A lone methionine, set in a short helical stretch among glutamates and lysines, marks this site on the MSP domain of Arabidopsis thaliana vesicle-associated protein 1-1. The binder is an antibody Fv. Every structure and effect described here is a prediction, and none rests on a binding measurement.

Target: LLTVEPLDLQFPFELKKQISCSLYLTNKTDNNVAFKVKTTNPKKYCVRPNTGVVLPRSTCEVLVTMQAQKEAPSDMQCKDKFLLQGVIASPGVTAKEVTPEMFSKEAGHRVEETKLRVTYV

Starting design: VH: QVQLVQSGAEVKKPGSSVKVSCKASGYTFSILTISWVRQAPGQGLEYLGIIIPVVGFINYNEKFKGRVTITADKSTSTAYMELSSLRSEDTAVYYCARLFGDDDDDEYRRSVWGQGTMVTVSS VL: DVVMTQSPLSLPVTLGQPASISCRSSQSLLENDIDTLLYWFQQRPGQSPRRLIYEVSNRDSGVPDRFSGSGSGTDFTLKISRVEAEDVGVYYCMQGLQYPLTFGQGTKLEIK

In silico complex, binder last:
Amino acid sequence: LLTVEPLDLQFPFELKKQISCSLYLTNKTDNNVAFKVKTTNPKKYCVRPNTGVVLPRSTCEVLVTMQAQKEAPSDMQCKDKFLLQGVIASPGVTAKEVTPEMFSKEAGHRVEETKLRVTYV
Amino acid sequence: QVQLVQSGAEVKKPGSSVKVSCKASGYTFSILTISWVRQAPGQGLEYLGIIIPVVGFINYNEKFKGRVTITADKSTSTAYMELSSLRSEDTAVYYCARLFGDDDDDEYRRSVWGQGTMVTVSS
Amino acid sequence: DVVMTQSPLSLPVTLGQPASISCRSSQSLLENDIDTLLYWFQQRPGQSPRRLIYEVSNRDSGVPDRFSGSGSGTDFTLKISRVEAEDVGVYYCMQGLQYPLTFGQGTKLEIK
Repeated sequence: LLTVEPLDLQFPFELKKQISCSLYLTNKTDNNVAFKVKTTNPKKYCVRPNTGVVLPRSTCEVLVTMQAQKEAPSDMQCKDKFLLQGVIASPGVTAKEVTPEMFSKEAGHRVEETKLRVTYV
Repeated sequence: QVQLVQSGAEVKKPGSSVKVSCKASGYTFSILTISWVRQAPGQGLEYLGIIIPVVGFINYNEKFKGRVTITADKSTSTAYMELSSLRSEDTAVYYCARLFGDDDDDEYRRSVWGQGTMVTVSS
Repeated sequence: DVVMTQSPLSLPVTLGQPASISCRSSQSLLENDIDTLLYWFQQRPGQSPRRLIYEVSNRDSGVPDRFSGSGSGTDFTLKISRVEAEDVGVYYCMQGLQYPLTFGQGTKLEIK
């Protein structure tokens, strides 16, 4: 449904500094595609927008901001993961109408998932 | 302020049907996700089904074996639940609700329950 | 179906004392290694239910901070740090992972 770039979120790591990275979501279909961005560490990241609708054949930018960190991991490895969920939405659906239950795997409609990695550089 | 306002109490004979309405009021929006839950007197909560209009999805609890029909009318912001082939054990308060939502500042995403509709099935 | 089991089913508590309600699911409620889809509702006498907690530990707006949720996987707890008279009612946990959505049996909280 959505082409996601990059699949590896690279943060130029610096202590005590907020660092941002952009995701680009391209809707390859002729339908509206609703999306949700999830992370294993929601207190560490601010994702804007974390939900939305990508119009047919359009691209949406999602800004991922890592909050200032007081410490670095000793091996400089990040264990955090991100998940992008996408689902075809009815015509005229707005971002405000995107709700968590739309992305239920048990909903009987196709939910496409893309896992994203985090790398400190 | 978002509210879900349900239709009034009903008394029904076994074998008949009941249709309960649930109107969203207090703001203009497309029909949002509505779940239906019932509570028999002195008992707990039981899921009936859900409608998610934005993705064209409906789920029914299979326990009711096709007796439940859920619909929505976007133009009136009203959801409906119809329970057919009523039995005395269907006597309960029927609620519509938005069960999910992450309770941020967006009014469309908050959890809310209707006031309930008592359905009494007696011969 | 995911079975939700609450304990205790009846909970008499002295005003001002803590209360704790357990909820266990027959399977993990973790979705995609990220969110745990466990919810808590309160039903005061004669009223419709209201949601207190979503996704294990997040309080809804207007819910006093004496209410807290915790847990993971299959084991969850709702705590009230200091019970007040207005807390009387029945408390339900619910799982949102799989259809049909299922509730615990309820825990009736009373002031003794």

Numbering is sequential along each chain. Binder residues carry HC or LC for the heavy or light chain, and unprefixed residues belong to the target. Each variant is made from, and compared with, the current lead, initially the starting design.

What does HC V54W + LC D33L + LC Q98R + LC Y99H do? It underperforms in silico. HC V54 pairs its backbone with that of S90 and rests against V93 and M102. Tryptophan reaches V87, I88 and A89, but gives up that pairing and V93 as the pose shifts. LC L33 meets K81, while LC R98 and LC H99 lose their predecessors' contacts with E106. The large indole may fit poorly, though any of the four substitutions could contribute.

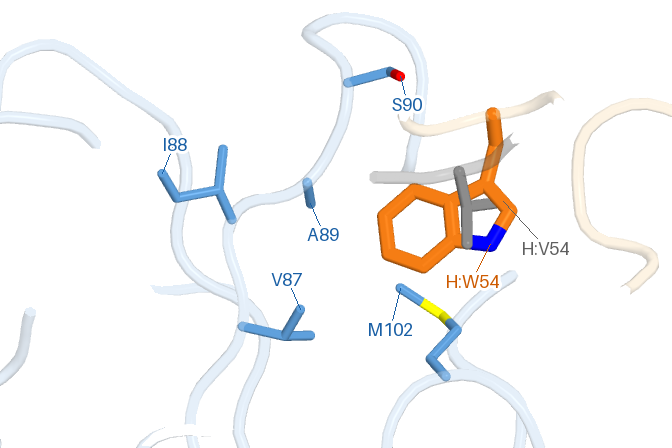
HC V54W near V87, S90 and M102, with the old binder laid onto the new pose, the old side chain gray, the new one orange and target residues blue. Each close-up shows one of several predicted models, with close polar atoms joined by dashes; a bond that most other predictions lack is treated as absent in the text.

How does HC F57I + LC L101R fare? The predicted effect is neutral, so the current lead stays. Isoleucine keeps the ring's contact with A107 and adds H109, while the arginine only grazes S104. HC V55 loses V87 and M102, perhaps offsetting the gains.

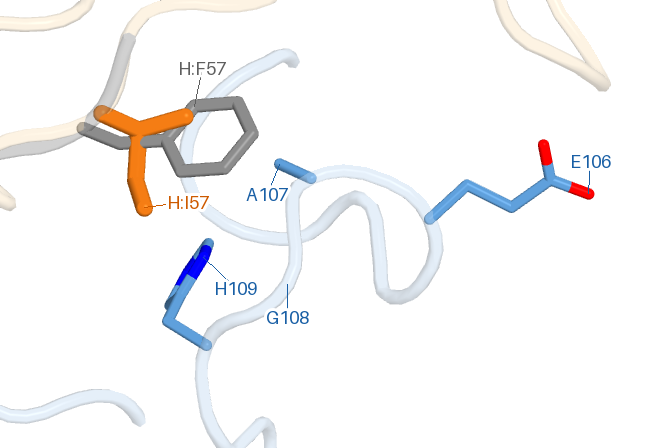
HC F57I beside A107 and H109.

What about HC F57I + LC Y99T? This variant roughly ties in silico and is not kept. HC I57 again touches A107 and H109. Threonine preserves the tyrosine's packing against E106 and adds a hydrogen bond to it. HC Y47 also engages E106, but LC N32 loses its bond to K105.

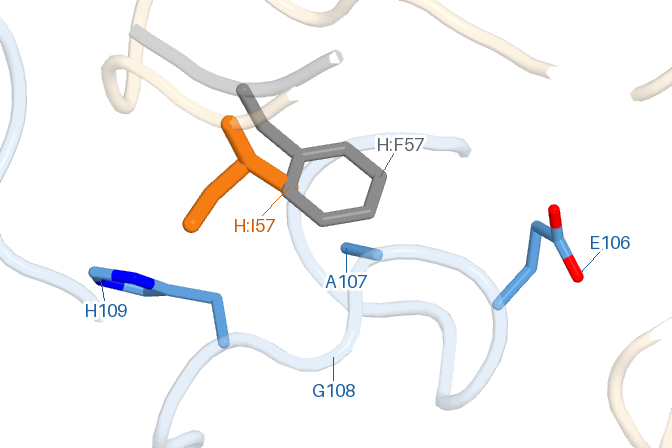
HC F57I with the target stretch from E106 to H109.

What follows from HC L32A + HC I52L + LC L97V + LC Y99F? The predicted effect is strongly negative. The original residues touch E97, E101, E106 and A107, but the variant cannot be placed reliably on the target, so there are no new contacts to reveal the cause.

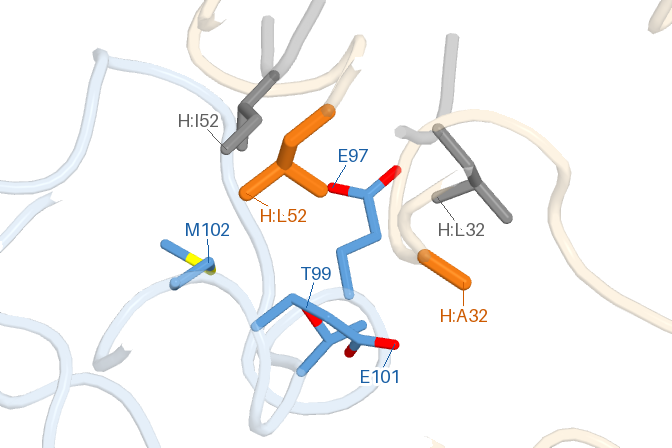
HC I52L and HC L32A, shown with E97, E101 and M102.

Does HC F57I + LC L97V change the picture? It performs about the same in silico and is set aside. HC I57 adds H109 as before, and valine, like leucine, merely brushes E106. Across these pairings, the aromatic ring of HC F57 appears dispensable.

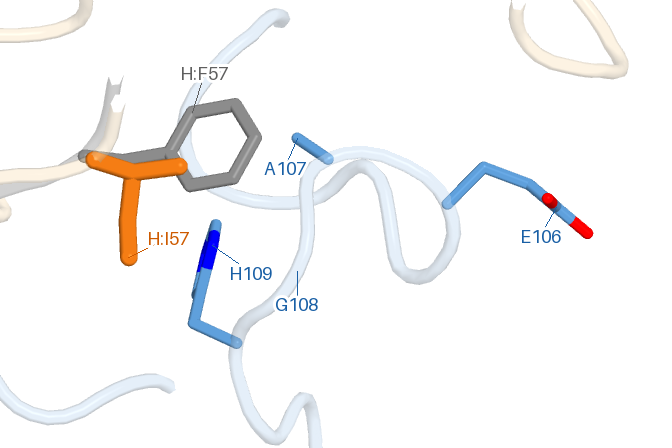
HC F57I next to A107, G108 and H109.

How does HC V55I + HC F100L + HC D104S + LC L97V compare? It slightly outperforms in silico and becomes the current lead. HC I55 retains hydrophobic packing against V87 and M102 and adds a backbone hydrogen bond to R110. HC L100 stays against E101 and gains a backbone hydrogen bond there. Neither HC S104 nor LC V97 makes a lasting contact, so the new bonds are a plausible, though unisolated, source of the gain.

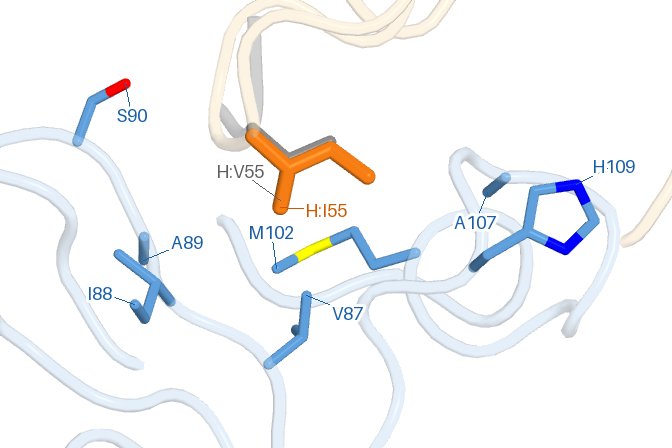
HC V55I among V87, S90, M102 and H109.

What happens with HC Y108G + HC R109G? The variant underperforms badly in silico. The tyrosine's packing against K96 and the arginine's hydrogen bond to T51 give way to a complex too uncertain to interpret. Adjacent glycines may leave CDR-H3 too flexible, besides removing both side chains.

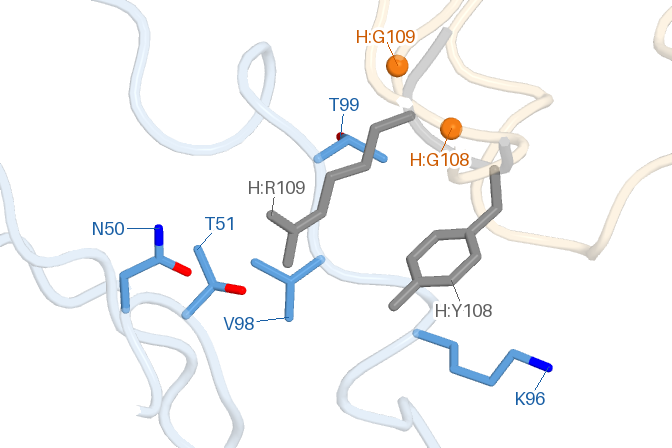
HC Y108G and HC R109G, shown with T51, K96 and V98.

Does HC I52L matter by itself? Yes, its predicted effect is negative. Leucine keeps E101 and adds M102, but backbone hydrogen bonds from HC V54 to S90 and from HC L100 to E101 disappear. Moving the side chain's branch point may disturb the neighboring loops.

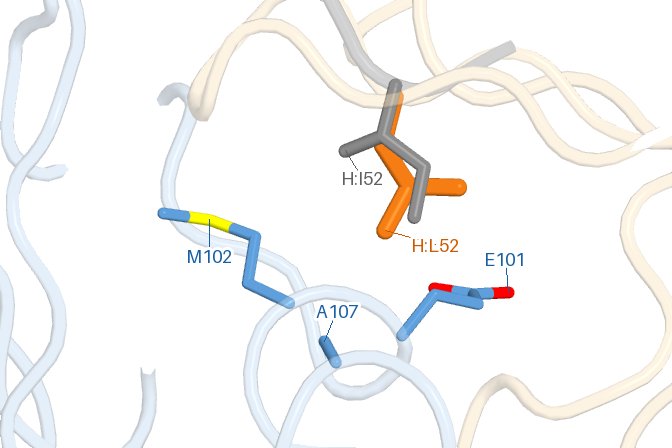
HC I52L near E101, M102 and A107.

And HC I52L + HC D102Y + HC Y108E + HC R109S? This combination also underperforms in silico. HC L52 again adds M102, and HC Y102 lies against K36, T99 and P100, where aspartate made only glancing contact. However, HC E108 scarcely reaches K96, HC S109 lacks the bond to T51, and HC I55 leaves V87. The added packing apparently fails to cover these losses.

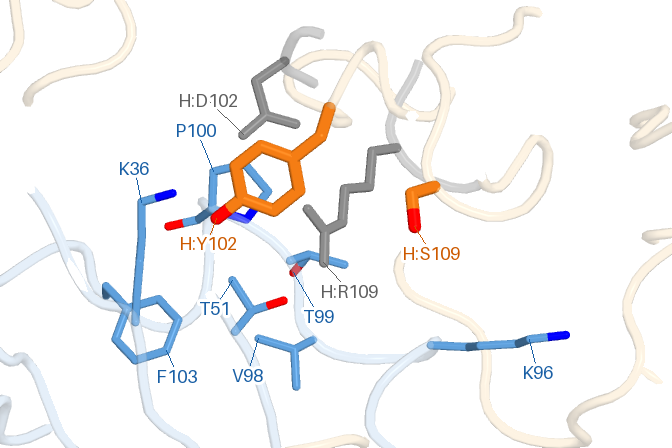
HC D102Y and HC R109S with K36, T51, K96 and P100.

Where does HC L100G + HC Y108D + HC R109Y + LC Y99F land? Its predicted effect is probably negative. Glycine surrenders the packing and hydrogen bond at E101, aspartate loses K96, and HC Y109 loses T51. LC F99 keeps E106 and adds A107, which seems a small return for the contacts stripped from CDR-H3.

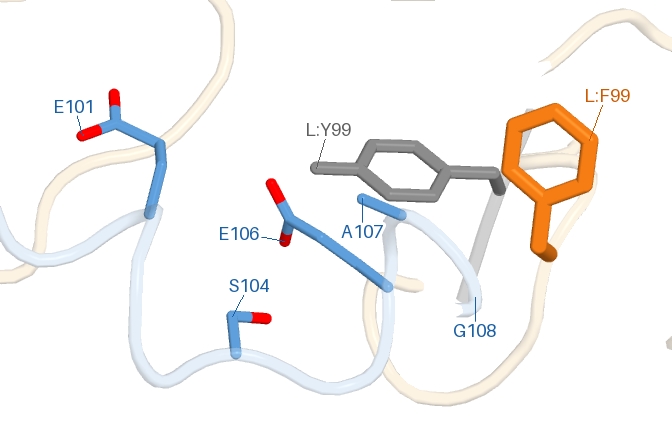
LC Y99F beside E106 and A107.

What does removing a charge through HC D106N do? The predicted result is essentially unchanged, and the substitution is not kept. Aspartate has no stable partner on the target and asparagine only skims K96, suggesting a peripheral position.

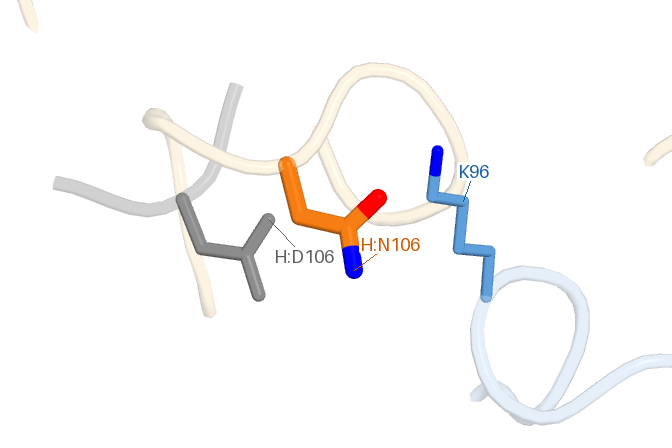
HC D106N near K96.

What if HC G101I adds a side chain? The variant probably underperforms in silico. Glycine lightly touches P100 and E101, whereas isoleucine packs against the proline and makes a backbone hydrogen bond to the glutamate. Yet HC L100 loses its own bond to E101, and HC P53 its bond to S90, so the local gain may come at the expense of the wider fit.

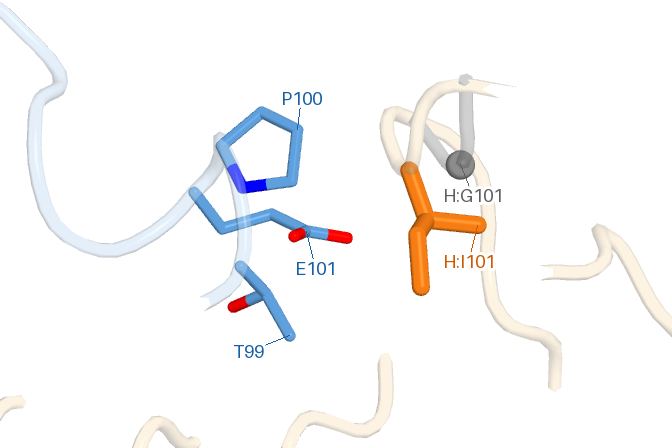
HC G101I with T99, P100 and E101.

How does the longer acid of LC D35E perform? The predicted effect is likely negative. Both acids pack against K38 and form a salt bridge with it, so the local contacts do not explain the difference. Farther away, the backbone bonds from HC P53 to S90 and from HC L100 to E101 are again lost.

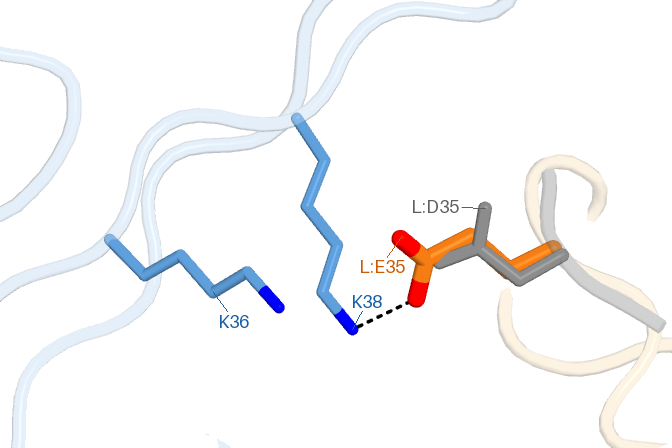
LC D35E beside K36 and K38.

What does LC Y99T do alone? It outperforms by a wide margin in silico and becomes the current lead. Tyrosine lay against E106, while threonine only grazes K105. E106 now packs against HC Y47 and HC I50 and takes a hydrogen bond from HC Y47, although HC L100 loses its hold on E101. The smaller residue may let E106 settle against the heavy chain. The same substitution brought no net gain alongside HC F57I in the starting design, so its benefit seems to depend on context.

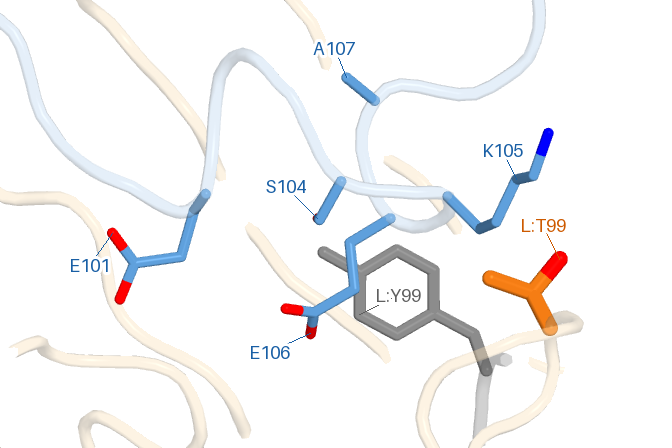
LC Y99T near K105, E106 and A107.

How does HC Y108D fare on its own? It underperforms in silico. Tyrosine packs against K96 and hydrogen-bonds to its backbone, and aspartate replaces both interactions with a salt bridge. Meanwhile, the bridges from HC R98 to E101 and from LC D33 to K81 vanish. A new charge pair apparently need not repay what it displaces.

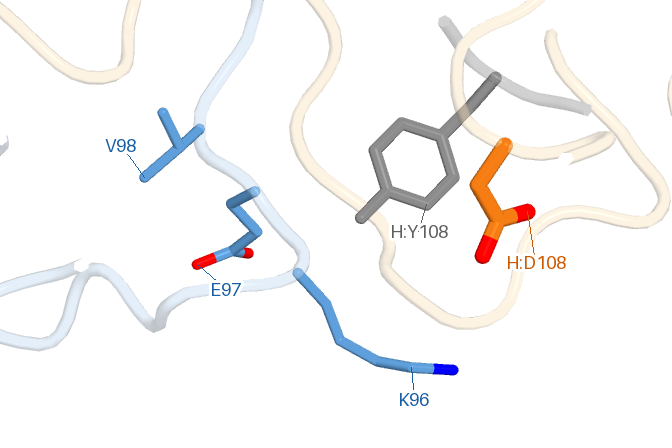
HC Y108D with K96, E97 and V98.

What comes of HC L100I + LC E31D? The predicted effect is slightly positive, and both substitutions enter the current lead. Isoleucine turns leucine's light touches on S104 and E106 into packing, while neighboring HC G101 gains a backbone hydrogen bond to E101. The shorter LC D31 switches its salt bridge from K38 to K105 but approaches the like charge of E113, which may limit the benefit. Either substitution could be responsible for the gain.

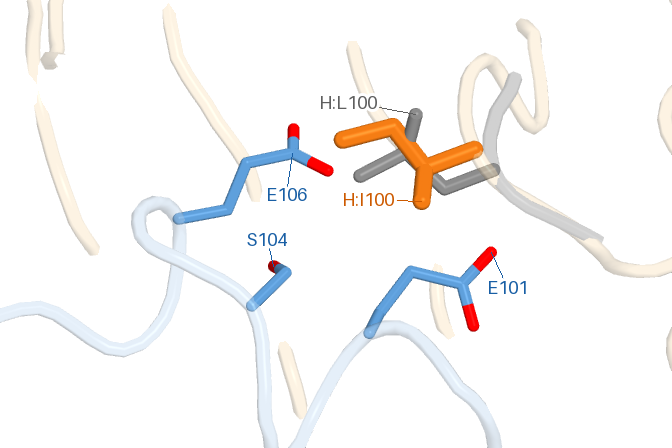
HC L100I among E101, S104 and E106.

What is the effect of HC V54L + HC R98H + LC I34L + LC Q98K? It is sharply negative in the prediction. The substitutions alter the valine at S90, V93 and M102, the arginine bridging to E101, the isoleucine against K38, T39, T40 and L83, and a glutamine that hardly contacts the target. No trustworthy pose emerges, so the damage cannot be traced to any one of them.

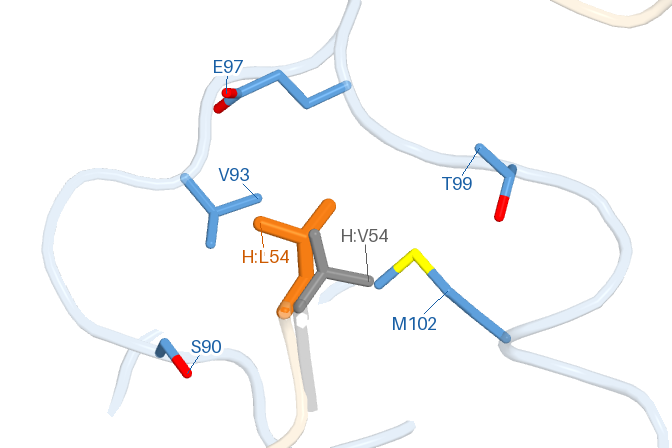
HC V54L, shown with S90, V93 and M102.

Does HC I31S + HC R109G make a difference? The variant comes out about level in silico, leaving the current lead in place. Neither HC I31 nor its serine replacement holds the target. Glycine gives up the arginine's bond to the V98 backbone and most of its contact with P100, but HC I100 picks up P100 and E101, perhaps compensating.

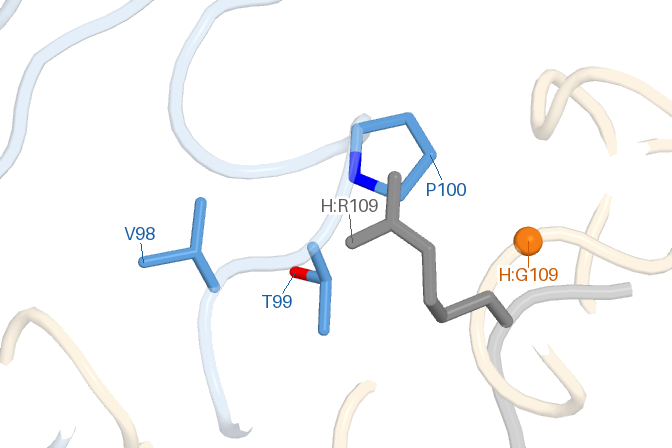
HC R109G near V98, T99 and P100.

How does HC T33V + HC I100L + HC Y108D + HC R109Y turn out? It underperforms heavily in silico. Valine keeps the threonine's contact with E101, leucine loses S104, and HC D108, like the tyrosine in this lead, has no stable partner. HC Y109 stays against P100 but bonds to the backbone of K96 instead of V98. Packing is also lost between HC I50 and E101, HC I52 and M102, and HC V54 and V93. A loosened CDR-H2 may contribute, though the contacts do not fully explain so large a drop.

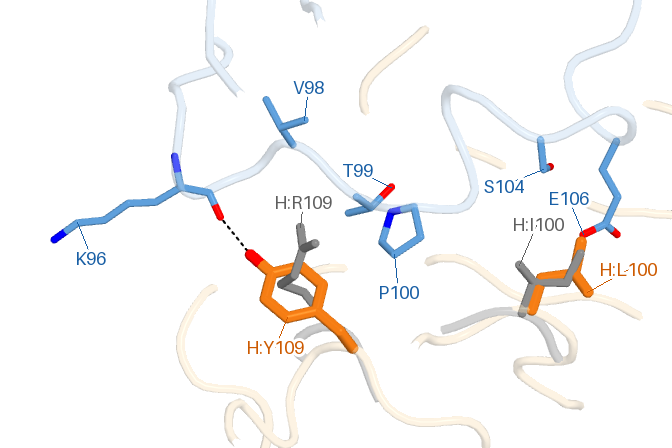
HC R109Y and HC I100L with K96, P100, S104 and E106.

The best design overall carries HC V55I + HC F100I + HC D104S + LC E31D + LC L97V + LC Y99T. It far outperforms the starting design in silico, and its interface is predicted with confidence.

Final design: VH: QVQLVQSGAEVKKPGSSVKVSCKASGYTFSILTISWVRQAPGQGLEYLGIIIPVIGFINYNEKFKGRVTITADKSTSTAYMELSSLRSEDTAVYYCARLIGDDSDDEYRRSVWGQGTMVTVSS VL: DVVMTQSPLSLPVTLGQPASISCRSSQSLLDNDIDTLLYWFQQRPGQSPRRLIYEVSNRDSGVPDRFSGSGSGTDFTLKISRVEAEDVGVYYCMQGVQTPLTFGQGTKLEIK

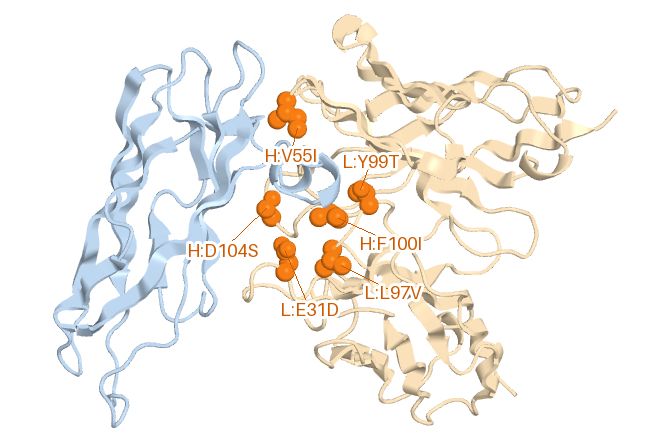
The whole final complex, with the target pale blue, the binder pale orange and side chains that differ from the start as orange spheres.

The predictions favor a binder that covers V87, V93 and M102 with compact, beta-branched side chains, namely HC I52, HC V54 and HC I55, while the CDR-H2 backbone hydrogen-bonds to S90. They also favor partners for the two glutamates near the methionine: HC R98 forms a salt bridge with E101, and E106 takes hydrogen bonds from HC S35 and HC Y47 while resting against HC I50 and HC I100. The small LC T99 gives the clearest single gain in this setting, apparently by making room around E106. Alongside, the short acids LC D31, LC D33 and LC D35 meet K105, K81 and K38, and LC I34 supplies hydrophobic packing against L83.

The predictions argue against HC I52L and HC Y108D, and less firmly against HC G101I and LC D35E. Enlarging HC V54 and placing paired glycines in CDR-H3 also look risky, though that evidence comes only from combined substitutions. On this target, they favor preserving the existing hydrogen bonds and close packing over adding bulk or charge for the sake of one more contact.